# A minibinder for a betaproteobacterial SH3 domain-containing protein

The target, an SH3 domain-containing protein from Betaproteobacteria: MRLTQKTKFFFRYFFVGILCAISQSAYAEFRSVISPKTILFEAPSATTKKVYLVGEGYPLEVIVNLGDWLKVRDPYGALSWAESKNLQSKRTVIVKVDKANIYKEPESKSALIATIEKDVVIELSDPLITNGWIKVRYQQDLDGYIQTSQVWGI

The starting binder, 94 residues long: EEEEELFILFDKFVKAKDPKERKELKEEVERLLREILMEIPDAEEKIKVLDNLEKKLKKKFKGPSQKKVFFIFQRVLQRQLFLYDDDDEEEEEE

The site spans several target strands and loops. It offers the charges of K37, D74 and E117, the aromatic rings of Y52, Y58 and Y76, and the nonpolar side chains of L53, V120 and V121. The binder meets it mainly with helix 3, helix 4 and the stretch that follows. All structures here are modeled, so every effect on binding is a prediction, not a measurement.

Each trial is compared with the working design, the best so far. Target residues are labeled as such, and all others belong to the binder.

## Helices 3 and 4 and the C-terminal stretch

Trial 1, E54R/Q78L, is strongly disfavored by the calculation. E54 in helix 3 forms a salt bridge with target K37, while Q78 in helix 4 rests against target Y58 and V121. The variant has no reliable binding pose. Arginine facing lysine would turn attraction into repulsion, although leucine may share the blame.

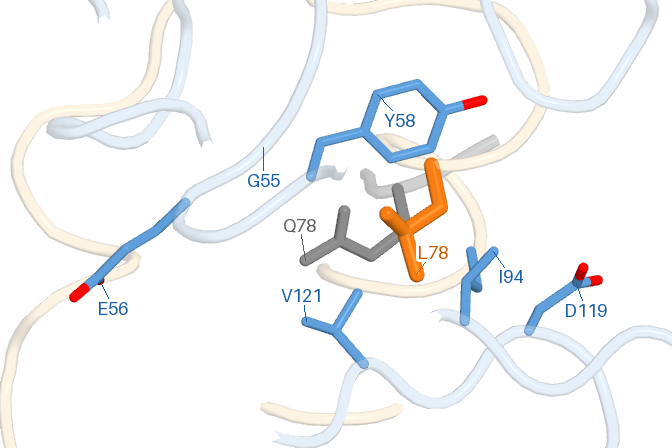
Q78L overlaid on the earlier pose near target G55, Y58 and V121, with the old side chain gray, the new one orange and target residues blue. Dashes in these pictures mark polar contacts in a single prediction; the text counts only contacts that most of the models share.

Trial 2 makes L83D/D85E, and the calculation is essentially indifferent. Neither loop position holds a lasting contact with the target before or after, which may explain why the extra negative charge is tolerated. The working design stays as it is.

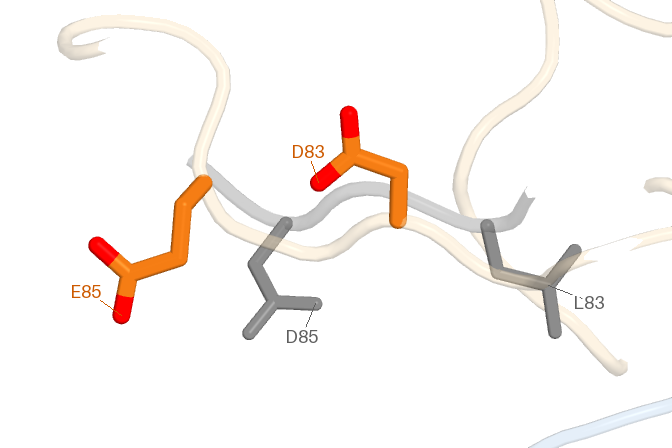
L83D/D85E, with the old binder overlaid on the new pose and no target residue near enough to show.

The calculation heavily disfavors trial 3, D51A/D85S. D51 in helix 3 lies against target K37 and pairs with its charge, whereas D85 has no regular partner. The variant cannot be placed with confidence. Alanine cannot form that salt bridge, making position 51 the likelier cause.

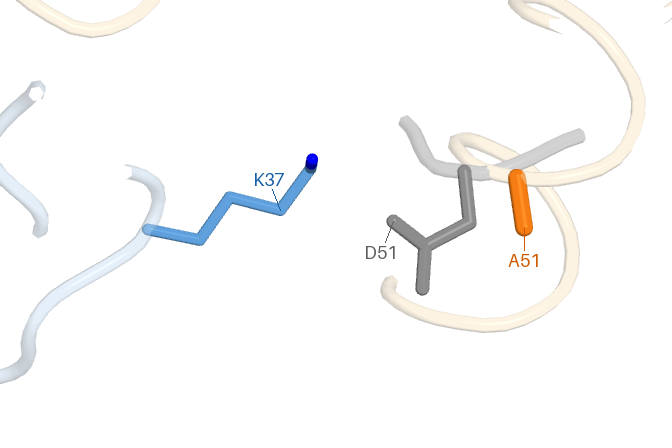
D51A overlaid on the earlier pose beside target K37.

In trial 4, E44V/Q80E is strongly disfavored, leaving no dependable pose. E44 in helix 3 has no persistent target contact at this stage, and Q80, in the binder's strand, only grazes target Y52 and L53. Burying a charge there could be costly, but such light contacts do not settle the cause.

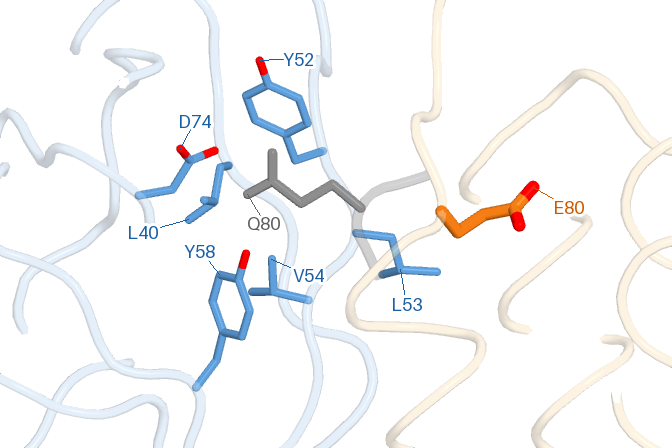
Q80E with target Y52, L53, V54 and D74.

## The strand and loop beside target Y52

Trial 5, R75M/F82I, is favored by the calculation and becomes the working design. In helix 4, R75 gives up a salt bridge to target E117 and a hydrogen bond to the backbone of target K118, and methionine instead lies against target D119 and V120. In the loop, F82 touches only target Y52, but I82 nestles along target K50, V51, Y52 and L53, forming a backbone hydrogen bond with target V51. Beta-branched residues suit extended backbones, so isoleucine may help the chain align with the target's strand, though the trial does not separate the two changes.

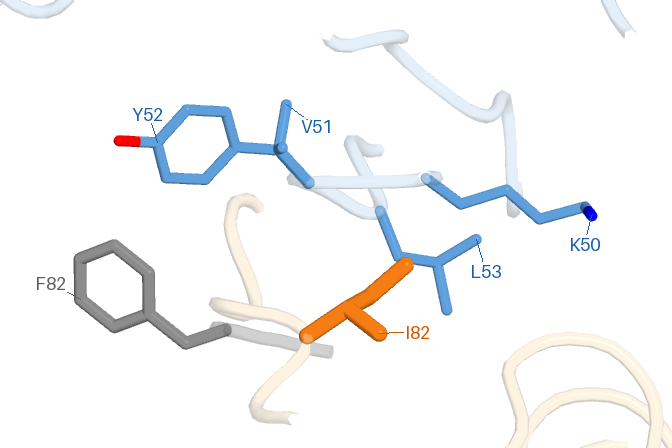
F82I alongside target K50, V51, Y52 and L53.

R79H/Y84F, trial 6, is sharply disfavored. In the working design, R79 reaches from the strand across target Y52, Y58 and Y76 and forms a salt bridge with target D74. Y84 leans on target K49 and hydrogen-bonds to the backbone of target K50. Histidine is shorter than arginine and mostly neutral, and phenylalanine lacks tyrosine's hydroxyl. Either difference could explain why no convincing pose remains.

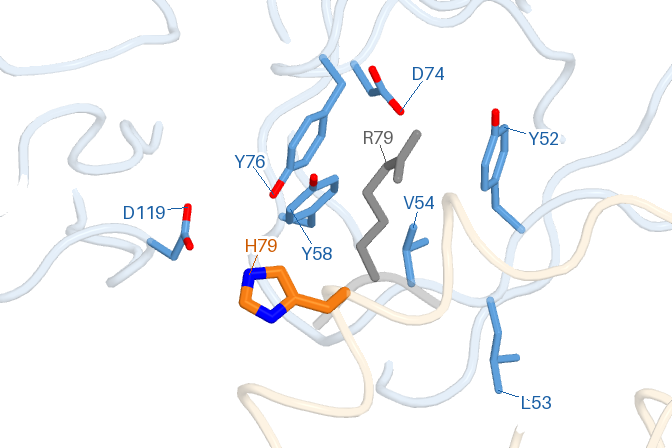
R79H overlaid on the earlier pose among target Y52, Y58, D74 and Y76.

The calculation disfavors L77M/L81F in trial 7. L77 in helix 4 brushes target K37, L53, V54 and G55, while methionine settles against target K37. Position 81 in the strand meets target Y52 as either leucine or phenylalanine. These contacts offer no clear reason for the decline.

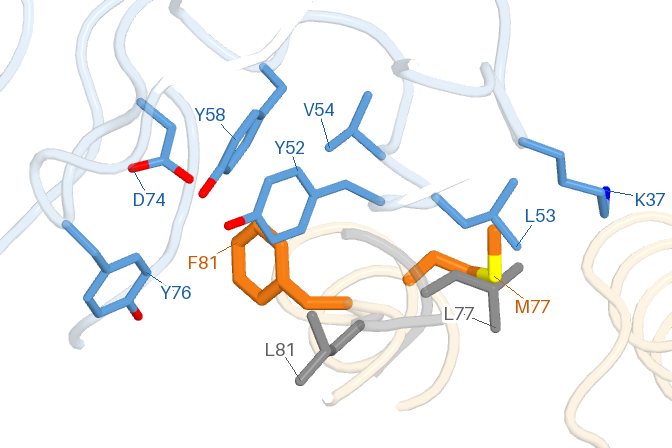
L77M/L81F with target K37, Y52, L53 and V54.

Trial 8 introduces Q78H/R79E, which is strongly disfavored and yields no trustworthy pose. Q78 now touches target Y58, hydrogen-bonds to the backbone of target D119, and pairs its own backbone with that of target G55. Histidine may fit this spot poorly. The more evident problem is that glutamate at 79 would put a negative charge where arginine pairs with target D74.

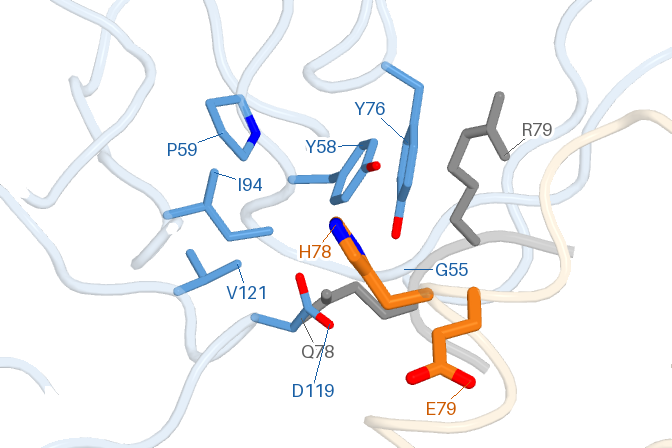
Q78H/R79E overlaid on the earlier pose near target G55, Y58, Y76 and D119.

For trial 9, E54S/L81M, the calculation is again heavily unfavorable, and the binding pose is uncertain. Serine removes the charge that pairs with target K37, and methionine replaces the branched leucine resting on target Y52. Both trials that remove E54 fare badly, which suggests its salt bridge matters, although each includes another change.

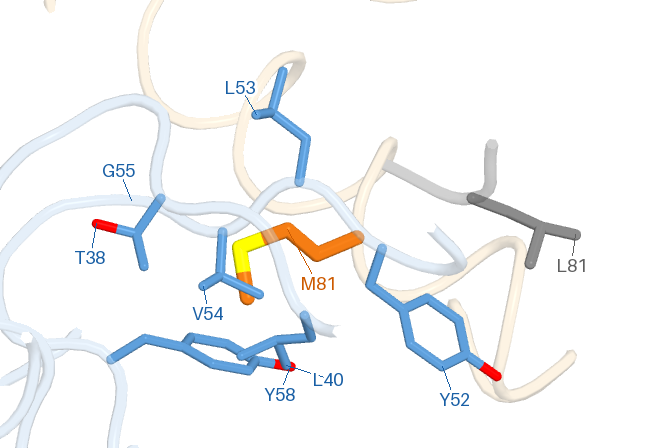
L81M overlaid on the earlier pose near target Y52, L53 and V54.

## The end of helix 4 and target G55

Trial 10, M75Q/Q78Y, is disfavored by the calculation. Q75 only skims target V120, where methionine contacts both target D119 and V120. Y78 lies against target G55, E56 and V121 and hydrogen-bonds to the backbone of target E56, but the hydrogen bonds to target G55 and D119 disappear. Q80 also loses its backbone pairing with target L53, suggesting that the bulky ring may nudge the neighboring strand out of place.

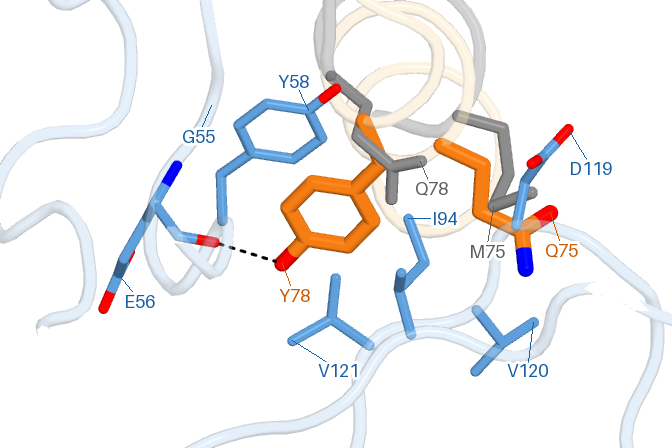
M75Q/Q78Y with target G55, E56, Y58, V120 and V121.

With L50I/Q78M in trial 11, the calculation favors the variant, and both changes carry forward. Position 50 in helix 3 stays against target K37. M78 keeps the backbone bond to target G55 and fits against target G55, Y58 and V121. Its flexible, nonpolar side chain plausibly suits this patch, even though the hydrogen bond to target D119 is lost, as is a salt bridge that E44 had come to make with target K50. Isoleucine may also contribute.

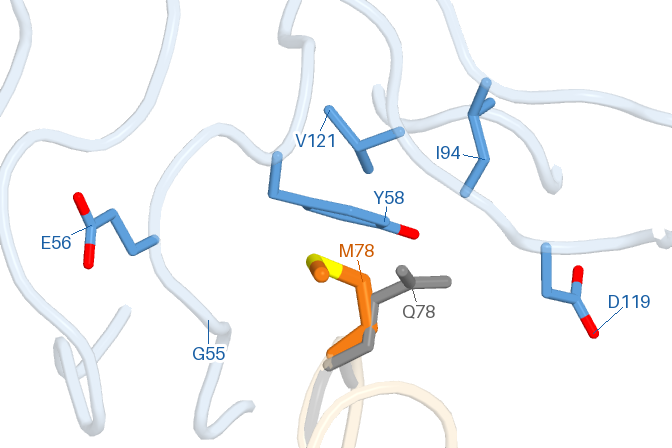
Q78M among target G55, Y58, D119 and V121.

Trial 12 tests M78Q/Y84F and is strongly disfavored. Glutamine retains only the contact with target Y58, without methionine's packing or its backbone bond to target G55. F84 no longer rests on target K49 and K50 as tyrosine does, and E30 comes near the like charge of target E117. Y84F also appears in trial 6, so the hydroxyl may help anchor the loop, but neither trial isolates it.

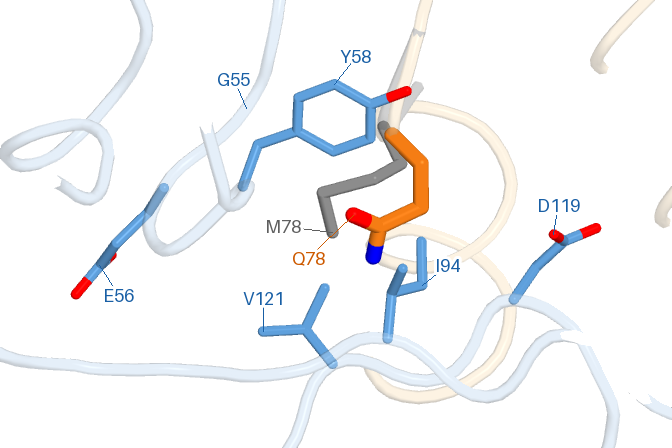
M78Q with target G55, Y58, D119 and V121.

The calculation disfavors trial 13, K26A/L77V. Alanine removes the salt bridge from K26 in helix 2 to target E117. Valine at 77 grazes only target G55, whereas leucine also reaches target L53 and V54. D51 gains packing against target K37, but R79 loses a hydrogen bond to target Y52. The lost polar contacts may outweigh that gain.

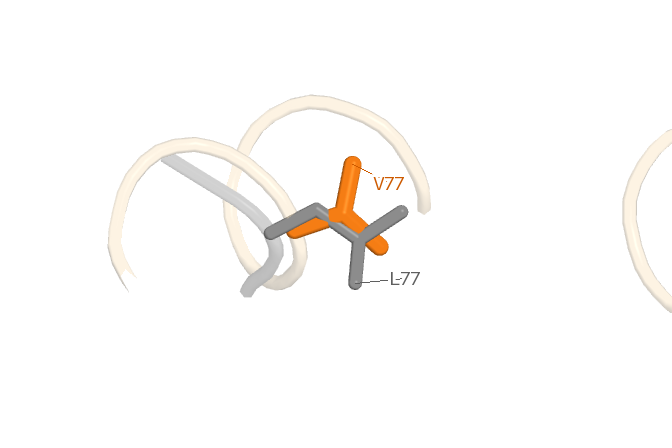
L77V, with no target residue close enough to draw.

## The margins of the interface

E45R/Q74R, trial 14, is favored by the calculation and enters the working design. Neither position, in helices 3 and 4 respectively, touches the target consistently before or after. Making this acid-rich binder less negative might help, but direct contacts do not explain the gain.

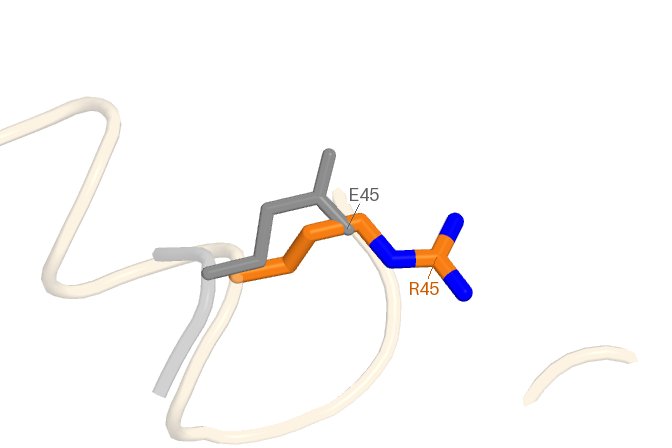
E45R, with no target residue within drawing range.

Trial 15 makes D11E/F70M, which the calculation strongly disfavors. Position 11 in helix 1 and position 70 in helix 4 lack stable target contacts in both versions. The interface gives no explanation, though the changes might disturb the binder's own packing.

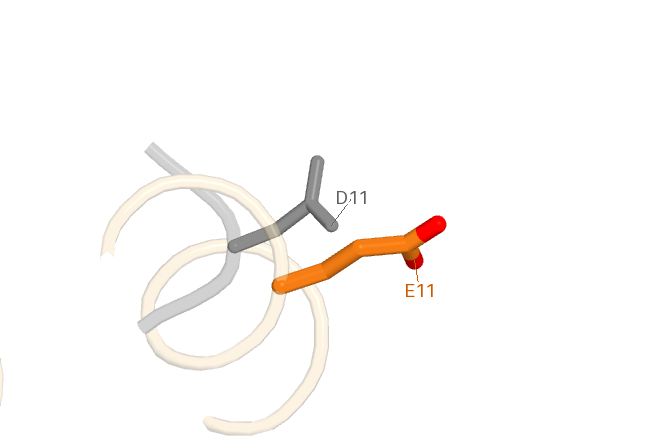
D11E, with no target residue nearby to show.

In trial 16, the calculation favors E27K/L83T, and the pair is kept. Neither position 27 in helix 2 nor position 83 in the loop engages the target, before or after. Elsewhere, K46 comes to rest on target L53, while M75 loses contact with target V120. The benefit appears indirect, and its source is unclear.

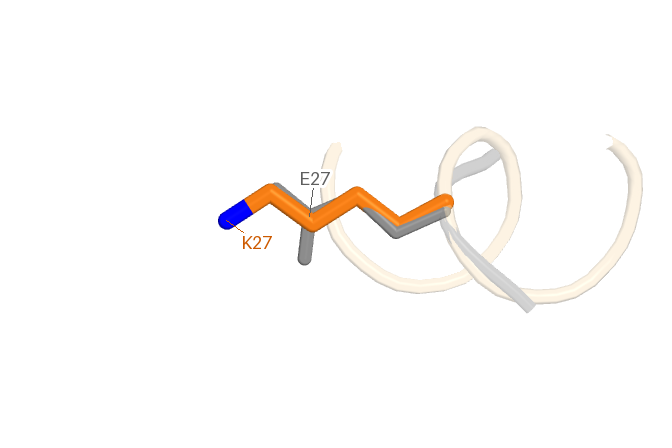
E27K, with no target residue close enough to appear.

Trial 17, V69S/L77S, is heavily disfavored and has no reliable pose. V69 makes no lasting target contact, and L77 only brushes target L53, V54 and G55. Replacing both with small, polar serines could weaken helix 4 or its packing within the binder. Every replacement of L77 has accompanied a decline, though always alongside another change.

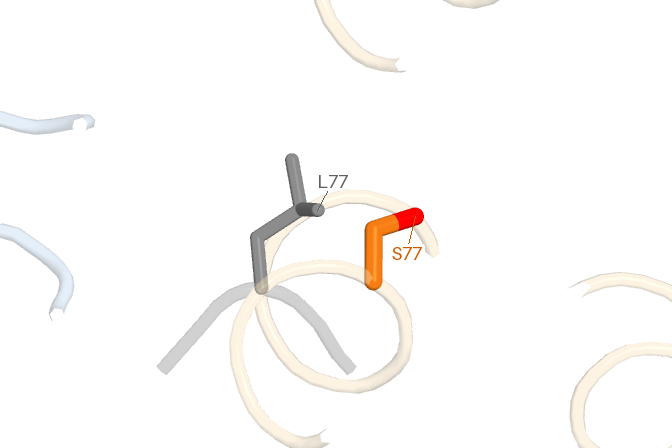
L77S overlaid on the earlier pose, with no target residue near enough to draw.

L53I/M75R in trial 18 is neither favored nor disfavored, so the working design stands. Binder position 53 in helix 3 has no regular target contact either way. R75 keeps methionine's contact with target D119 and restores the salt bridge to target E117 and the hydrogen bond to the backbone of target K118, while K46 loses contact with target L53. The tie hints that F82I drives the gain in trial 5, though the background differs.

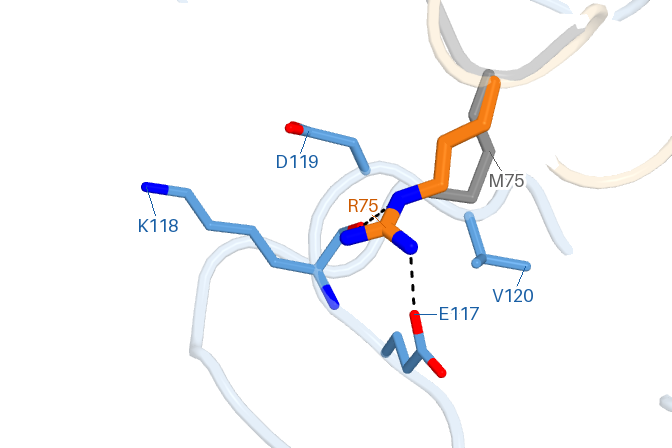
M75R beside target E117, K118, D119 and V120.

## The whole interface

The best design is the one from trial 16: EEEEELFILFDKFVKAKDPKERKELKKEVERLLREILMEIPDAERKIKVIDNLEKKLKKKFKGPSQKKVFFIFRMVLMRQLITYDDDDEEEEEE

It carries E27K/E45R/L50I/Q74R/R75M/Q78M/F82I/L83T. The calculation strongly favors it over the start and predicts its interface with confidence.

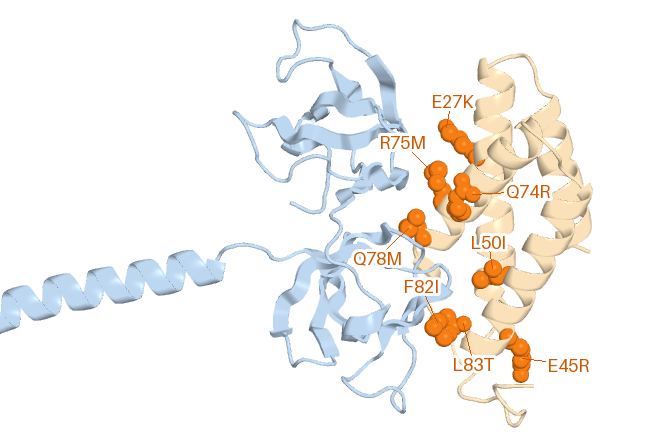
The final complex, with the target pale blue, the binder pale orange and side chains that differ from the start as orange spheres.

Because every trial pairs two changes, preferences at single positions are inferences. The predictions favor acidic residues at 51 and 54 around target K37, with nonpolar I47 and I50 packed against it, and a positive residue at 26 facing target E117. They favor flexible, nonpolar methionine at 78 against target G55, Y58 and V121, and arginine at 79, long enough to cross the target's tyrosines and pair with target D74.

Along the target's strand, the favored arrangement has Q80 and beta-branched I82 making backbone hydrogen bonds to target L53 and V51. L81 rests on target Y52, and Y84 holds the loop at target K49 and K50. Position 75 accepts either methionine or arginine, and position 83 tolerates polar residues.

The predictions argue against removing or reversing the charges facing target K37 and D74, placing an acid at 80 or a ring at 78, and dropping the hydroxyl at 84. They also favor leaving D11, V69, F70 and L77 alone, since having little contact with the target does not make a residue safe to change.